The target was a leucine-rich repeat-containing N-terminal plant-type domain-containing protein from Pentapetalae.

Target sequence: MNSLISLRRLDISFNKLTGSLPKLPPNLLEFALKANSLSGSLYNSSFDGLTQLEVVELSENSFSGTIQAWFFLLPSLQQVNFSNNSITRVEIWKPTNLNSDLVAVDLSFNKLEDNLPRNLSAYPLLSSLSLRYNRLRGPIPSEFSKKESLKRLFLDGNFLNGTPPEDFFSGKTSVSGSLGDNCLQRCPVSSELCLKSQKPSAICQQAYGGKPSIKCLLHYGE

Starting minibinder sequence: MELTTFEKDGREYLLIEQDDGSIIIIDLSPALEADGEPVEVENKYKNPDDDDDDWEEGSARVRLR

A model of the two together, with the target as the first chain:
Amino acid sequence: MNSLISLRRLDISFNKLTGSLPKLPPNLLEFALKANSLSGSLYNSSFDGLTQLEVVELSENSFSGTIQAWFFLLPSLQQVNFSNNSITRVEIWKPTNLNSDLVAVDLSFNKLEDNLPRNLSAYPLLSSLSLRYNRLRGPIPSEFSKKESLKRLFLDGNFLNGTPPEDFFSGKTSVSGSLGDNCLQRCPVSSELCLKSQKPSAICQQAYGGKPSIKCLLHYGE
Amino acid sequence: MELTTFEKDGREYLLIEQDDGSIIIIDLSPALEADGEPVEVENKYKNPDDDDDDWEEGSARVRLR
Repeated sequence: MNSLISLRRLDISFNKLTGSLPKLPPNLLEFALKANSLSGSLYNSSFDGLTQLEVVELSENSFSGTIQAWFFLLPSLQQVNFSNNSITRVEIWKPTNLNSDLVAVDLSFNKLEDNLPRNLSAYPLLSSLSLRYNRLRGPIPSEFSKKESLKRLFLDGNFLNGTPPEDFFSGKTSVSGSLGDNCLQRCPVSSELCLKSQKPSAICQQAYGGKPSIKCLLHYGE
Repeated sequence: MELTTFEKDGREYLLIEQDDGSIIIIDLSPALEADGEPVEVENKYKNPDDDDDDWEEGSARVRLR
């Protein structure tokens, strides 16, 4: 009997695993390796044929590099936790014909440096997104404020700039979470999303090249 | 690392061979017999620098469903 083929759920969390992921058992529904010492990138070869995989738990490891688009497009994927790793980039492609079961993505406490990945807004069932405590830059795309499926949004602890989309505060959406601890202008303190204050101007100036932007100077003058 | 399974004395094991030569062996039999319920299983860990006889019992949790 090949028991590897029979495995539906494998949880080897809190162990002494190192190195990169191997080729995974082909019929997994759920896979958890939280709190190991895994490193390197996610390789397509590890996930080849995992058409039934729904839940991936890889938090508290040392994964690095880019999580490529093929991962988020896994056909049955519903929940992903990569928090507390060293990921520097994610590639997000829109799902074909809105075919995606992805509901929850946690990429908190990584090293993401690019703009907020706006294509996540195209995932029709995405309800919970956390990108808190990364190094994300640029504005918050308005698509997230108009996304009816999105109920939890944690973007705090980044370097996001500009004015947050007004639809977050119109009362038409009931998104919970945080936009604080960024470089945002005019995040209304009456909103629970903005309870945490923004970063000091000097920190934001340093993150954007050390010179004050015209936008940041005008913010002070208001 | 490489994941394989093997049988010994009517029991099923997961063998994990890591790139540094360390090895983890997990007894899958309780999880496979539990009809899909999660179970805690014991593992054995071998440090790559130890003798073949020096296996450590892991206190880590492994769940198979």

All structures and binding changes described here were computed predictions, not experimental observations.

In the first round, Leu64Ala/Arg65Asn left predicted affinity about the same. Ala64 packed against target Ser6, whereas leucine had rested on Leu7. Asn65 exchanged the arginine's glancing contact with target Arg8 for hydrogen bonds to Ser6. The starting design remained the parent sequence, on which subsequent mutations were made.

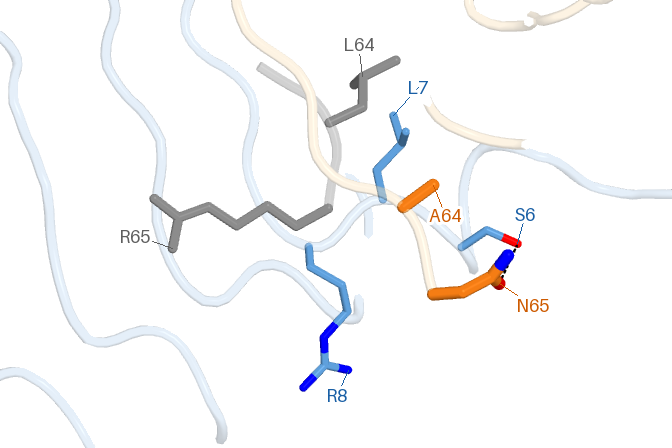
Leu64Ala/Arg65Asn near target Ser6, Leu7 and Arg8, with the old binder overlaid on the new pose, old side chains in gray, new ones in orange and target residues in blue. The close-ups each come from a single predicted structure, whose polar contacts are dashed; only those that persist from model to model count as bonds in the text.

Round two introduced Ile24Phe/Asn43Ser/Arg63Glu, giving a large predicted gain and a new parent sequence. In the binder's third strand, Phe24 extended the isoleucine's packing on target Leu17 to Asn15 and Lys16, while Ser43 gave up a hydrogen bond to Asn15. In the fifth strand, Arg63 had only grazed target Arg9, but Glu63 packed against Arg8 and Arg9 and formed backbone hydrogen bonds with them. Binder Arg65 also now lay against target Arg8. A broader aromatic surface and better charge complementarity were both plausible causes, although neither was isolated.

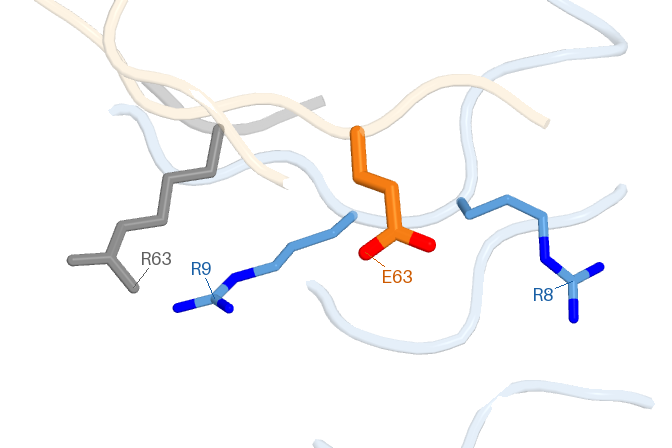
Arg63Glu beside target Arg8 and Arg9, with the old binder overlaid on the new pose.

Round three repeated Leu64Ala/Arg65Asn on this background, and predicted binding was stronger. Ala64 kept contact with target Ser6 but released Leu7. Asn65 preserved a backbone hydrogen bond to Ser6 while removing the positive charge beside target Arg8. Elsewhere, binder Ile16 gained packing on target Leu17, and binder Phe24 and Ala60 on target Ile12, as the ring left Lys16. Relief of a repulsion that arose only in round two may explain why the pair now helped. Both mutations were retained.

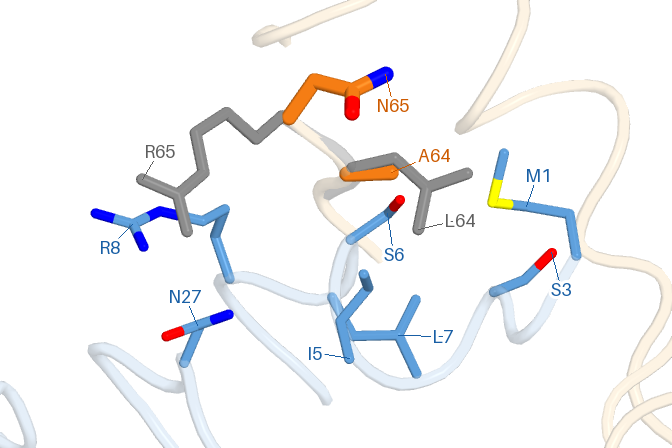
Leu64Ala/Arg65Asn with nearby target residues, including Ser6, Leu7 and Arg8.

Met1Leu/Ser59Ile, in round four, scored below the parent sequence. Leu1 packed on target Pro22 as methionine had, and Ile59 only brushed the polar target residues Ser13 and Asn15. Binder Phe24 and Ala60 lost their packing on target Ile12, with the ring returning to Lys16. Neither loop mutation could be blamed individually.

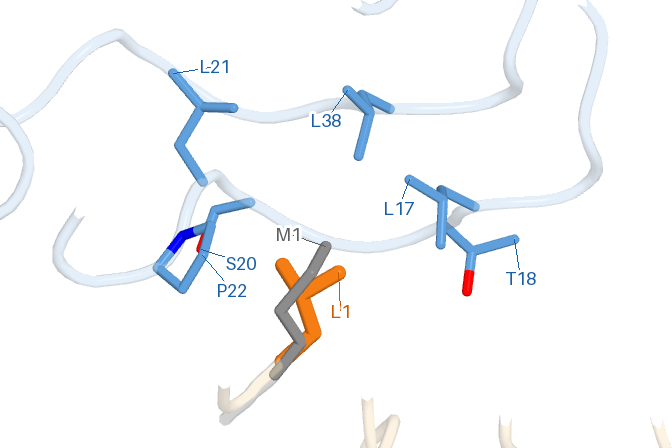
Met1Leu near target Pro22 and its neighbours.

In round five, Met1Leu/Asp20Glu decreased predicted affinity. Contact with target Pro22 persisted, and the longer Glu20 formed a hydrogen bond to target Thr18, which aspartate had scarcely reached. These contacts did not explain the loss, though the recurrence of Met1Leu suggested a preference for methionine.

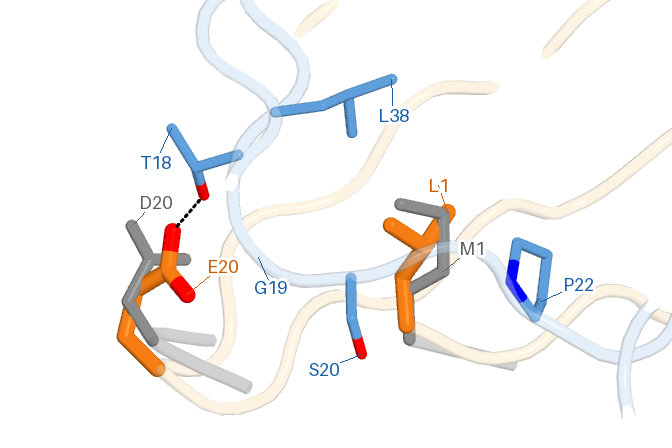
Met1Leu/Asp20Glu near target residues including Thr18 and Pro22.

Ile23Leu made no appreciable difference to predicted binding in round six. Neither isomer at this third-strand position held a steady target contact, and the parent sequence was kept.

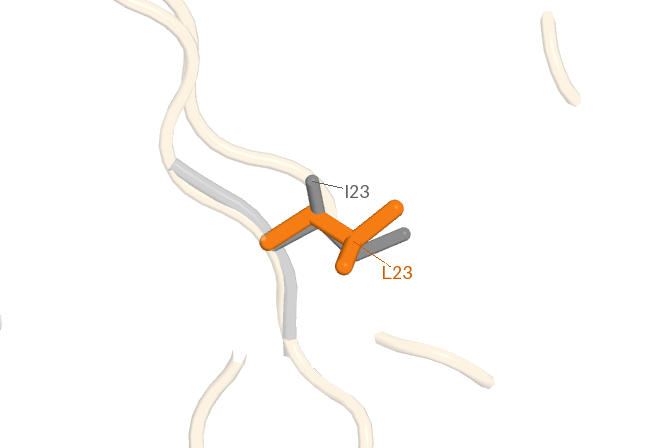
Ile23Leu, with no target residue close enough to be drawn.

Round seven tested Asn47Arg, which scored level with the parent sequence and was not adopted. A loop position previously free of stable contacts now placed a positive charge near target Lys16, and binder Phe24 traded target Ile12 for Lys16. The loop may have been flexible enough to tolerate the like charges.

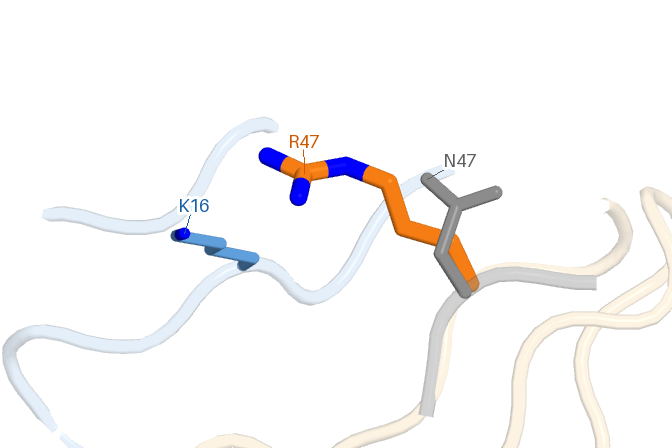
Asn47Arg beside target Lys16.

With Thr4Ser in round eight, predicted affinity was essentially unchanged. Neither first-strand side chain engaged the target consistently, and binder Phe24 again shifted from target Ile12 to Lys16 without evident cost. Threonine was kept.

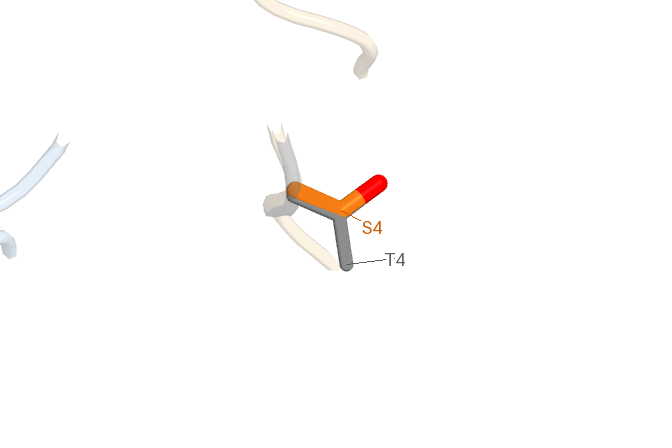
Thr4Ser, with no target residue within drawing range.

Round nine combined Phe24Arg/Ile26Gln/Glu56Asp, and the modelled interface deteriorated sharply. The binder could no longer be placed reliably, so its new contacts were unknown. In the parent sequence, Phe24 had covered target Ile12, Asn15 and Leu17, binder Ile26 had also met Ile12, and binder Glu56 had formed a salt bridge with target Lys16. Charged and polar replacements probably suited this largely hydrophobic patch poorly, and the shorter aspartate may have struggled to reach the lysine.

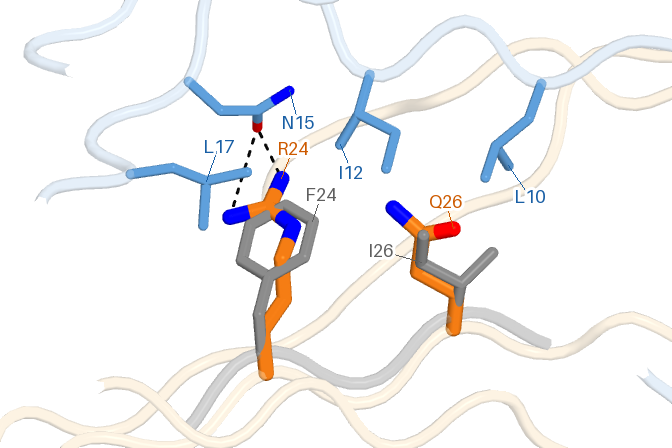
Phe24Arg/Ile26Gln with target Leu10, Ile12, Asn15 and Leu17.

Ile26Val alone increased predicted affinity in round ten and entered the parent sequence. The smaller third-strand residue only skimmed target Ile12, on which isoleucine had packed. Binder Ala60 also left Ile12, while binder Ser59 gained a backbone hydrogen bond to target Asn15. Trimming the side chain while keeping it nonpolar may have let the loop bearing Ser59 settle more favorably.

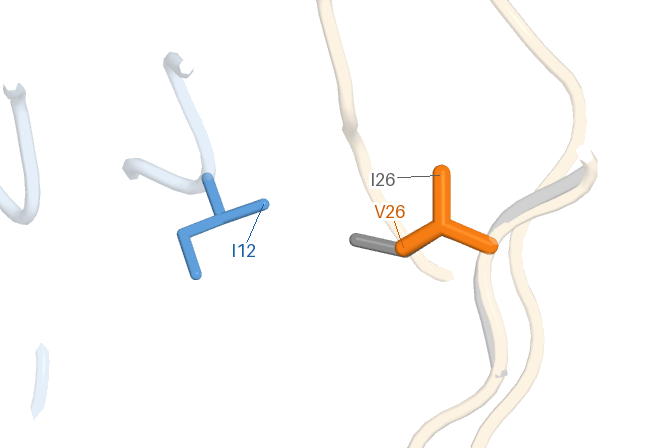
Ile26Val beside target Ile12.

In round eleven, Ile23Leu/Ile25Val/Pro38Asp produced a predicted loss. None of these positions contacted the target steadily before or after, but the bond from binder Ser59 to target Asn15 disappeared. The effect was presumably indirect, perhaps through altered strand packing or removal of a loop-stiffening proline.

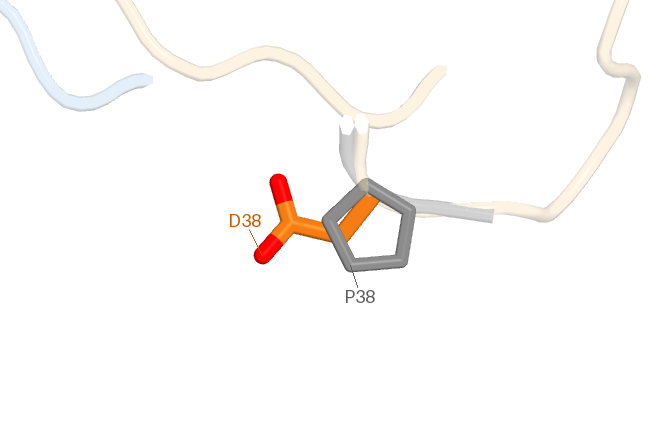
Pro38Asp, with no target residue near enough to be shown.

Predicted binding was weaker with Glu42Ser/Lys46Arg in round twelve. These positions, in a loop and the fourth strand, lacked lasting target contacts in either form. Binder Ser59 again lost its bond to target Asn15, suggesting that this contact was sensitive to changes outside the interface.

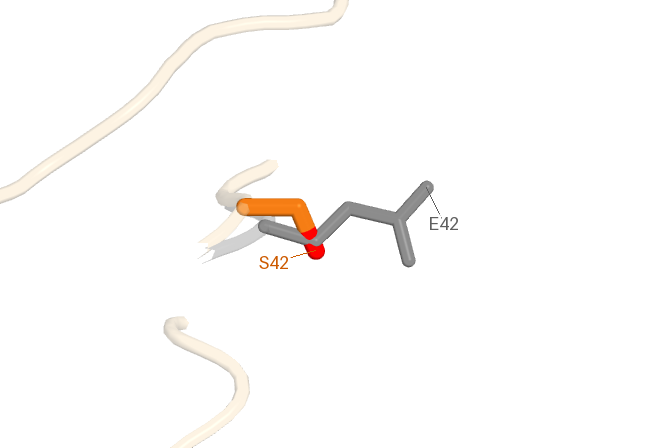
Glu42Ser, with no target residue close enough to appear.

Thr4Ser returned in round thirteen and was neutral for predicted affinity. Serine, like threonine, made only marginal contact with target Leu4, and the parent sequence stood.

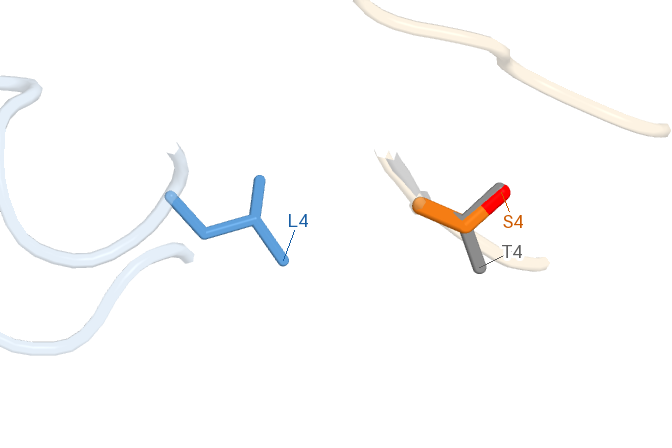
Thr4Ser near target Leu4.

Round fourteen, Val26Ile/Glu63Leu/Ala64Leu, scored far below the parent sequence. Leu63 retained the backbone bonds and packing with target Arg8 and Arg9, but not the salt bridge that glutamate by then formed with Arg9. Ile26 regained target Ile12 and Leu64 reached target Leu7, yet binder Ile16, Phe24 and Leu28 lost their packing on target Leu17, Ile12 and Leu7, respectively. The missing charge and added bulk may both have contributed, and Val26Ile undid the mutation favored in round ten.

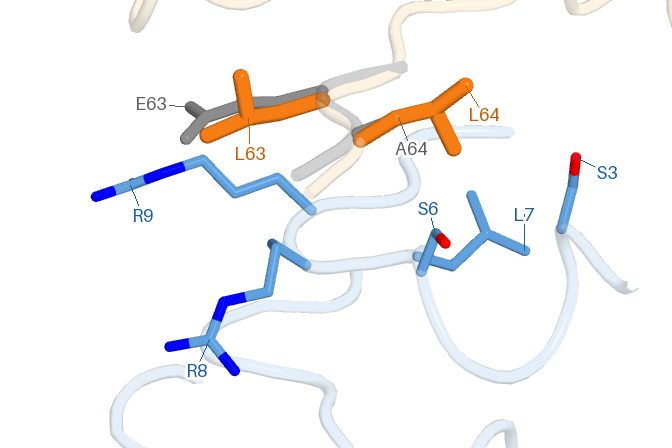
Glu63Leu/Ala64Leu with target Ser3 and Ser6 through Arg9.

Ala64Ser, in round fifteen, caused a large predicted loss. Serine hydrogen-bonded to target Ser6 where alanine had packed, binder Leu28 lost contact with target Leu7, and binder Ala60 regained target Ile12. The new bond may not have repaid the cost of stripping water from a hydroxyl at a site better suited to a nonpolar group.

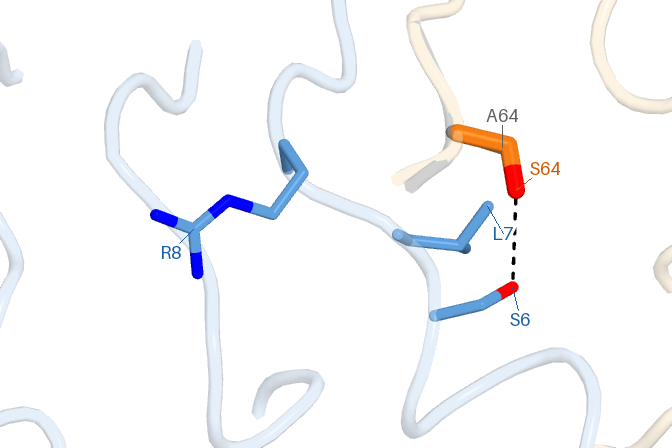
Ala64Ser beside target Ser6, Leu7 and Arg8.

Round sixteen paired Thr4Ser/Ile25Val, and predicted binding held steady. Binder position 4 still just grazed target Leu4, and position 25 made no persistent target contact with either side chain. Neither mutation was carried forward.

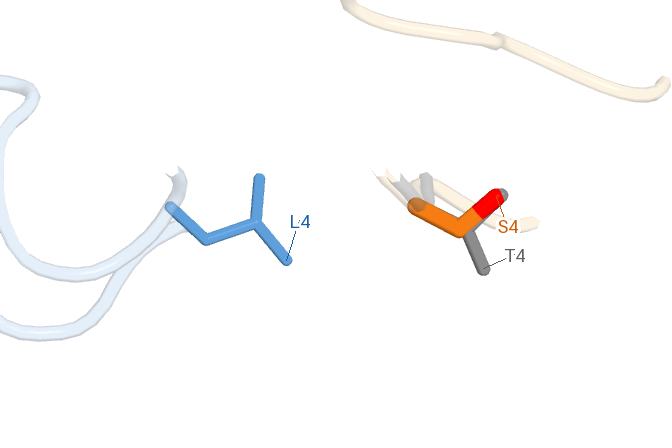
Thr4Ser alongside target Leu4.

In round seventeen, Leu3Val lowered predicted affinity. Leucine in the first strand had spanned target Pro22 and Pro25, whereas valine reached only Pro22, and binder Ser59 lost its bond to target Asn15. The longer side chain appeared necessary to cover both nonpolar rings.

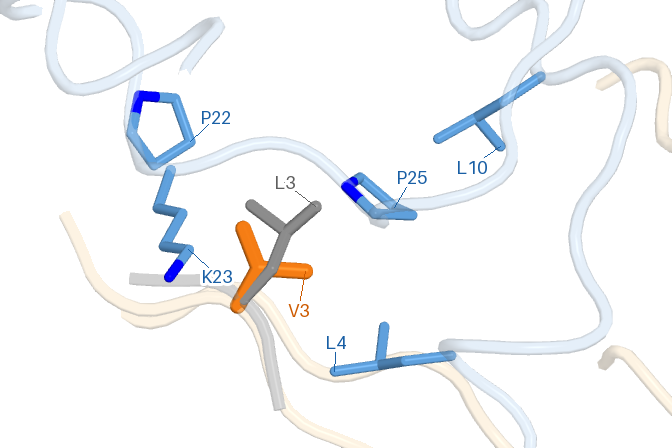
Leu3Val among target residues including Pro22 and Pro25.

With Leu28Ala/Glu56Gln in round eighteen, predicted binding was far weaker. Shortening Leu28 in the binder's helix removed its packing on target Leu7, and Gln56 reduced the salt bridge with target Lys16 to a hydrogen bond. Binder Leu14 moved from target Leu10 to Leu7, and binder Thr5 lost target Ser3. Lost hydrophobic contact, lost charge pairing or both could have been responsible.

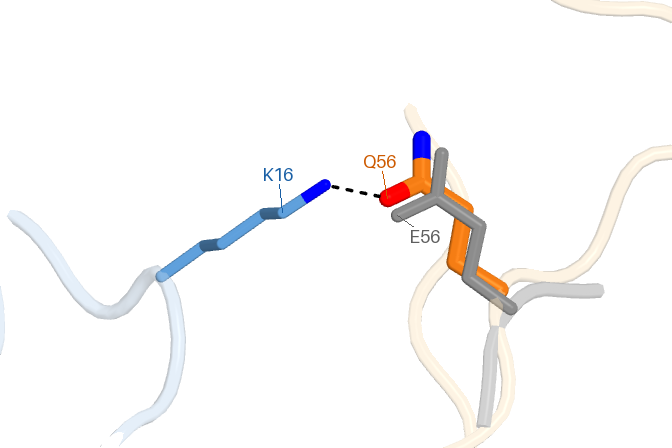
Glu56Gln beside target Lys16.

The best design was therefore that of round ten, carrying Ile24Phe/Ile26Val/Asn43Ser/Arg63Glu/Leu64Ala/Arg65Asn. It scored far above the starting design, and its interface was modelled with confidence.

Final sequence: MELTTFEKDGREYLLIEQDDGSIFIVDLSPALEADGEPVEVESKYKNPDDDDDDWEEGSARVEAN

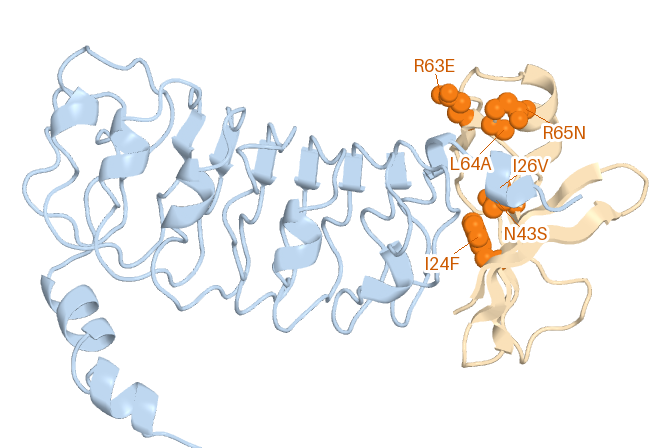
The final complex, with the target in pale blue, the binder in pale orange and side chains differing from the start as orange spheres.

Overall, the predictions favored a binder that combined backbone pairing with fitted nonpolar packing. Binder Arg61, Glu63 and Asn65 bonded to the target backbone between Ser6 and Asp11. The preferred packing residues were an aromatic at binder position 24 over target Ile12, Asn15 and Leu17, leucine at 3 across target Pro22 and Pro25, and leucine at 28 against target Leu7, with small nonpolar residues at 26 and 64 and probably methionine at 1. Glutamates at binder positions 56 and 63 complemented target Lys16 and Arg9, and a neutral residue at 65 suited the neighbourhood of target Arg8.

The predictions argued against positive charge facing the target's arginines, polar residues over its hydrophobic patch, extra bulk at binder position 26, a shorter side chain at 3 and a hydroxyl at 64. Only the last three preferences rested on single mutations, and the others were inferred from combinations.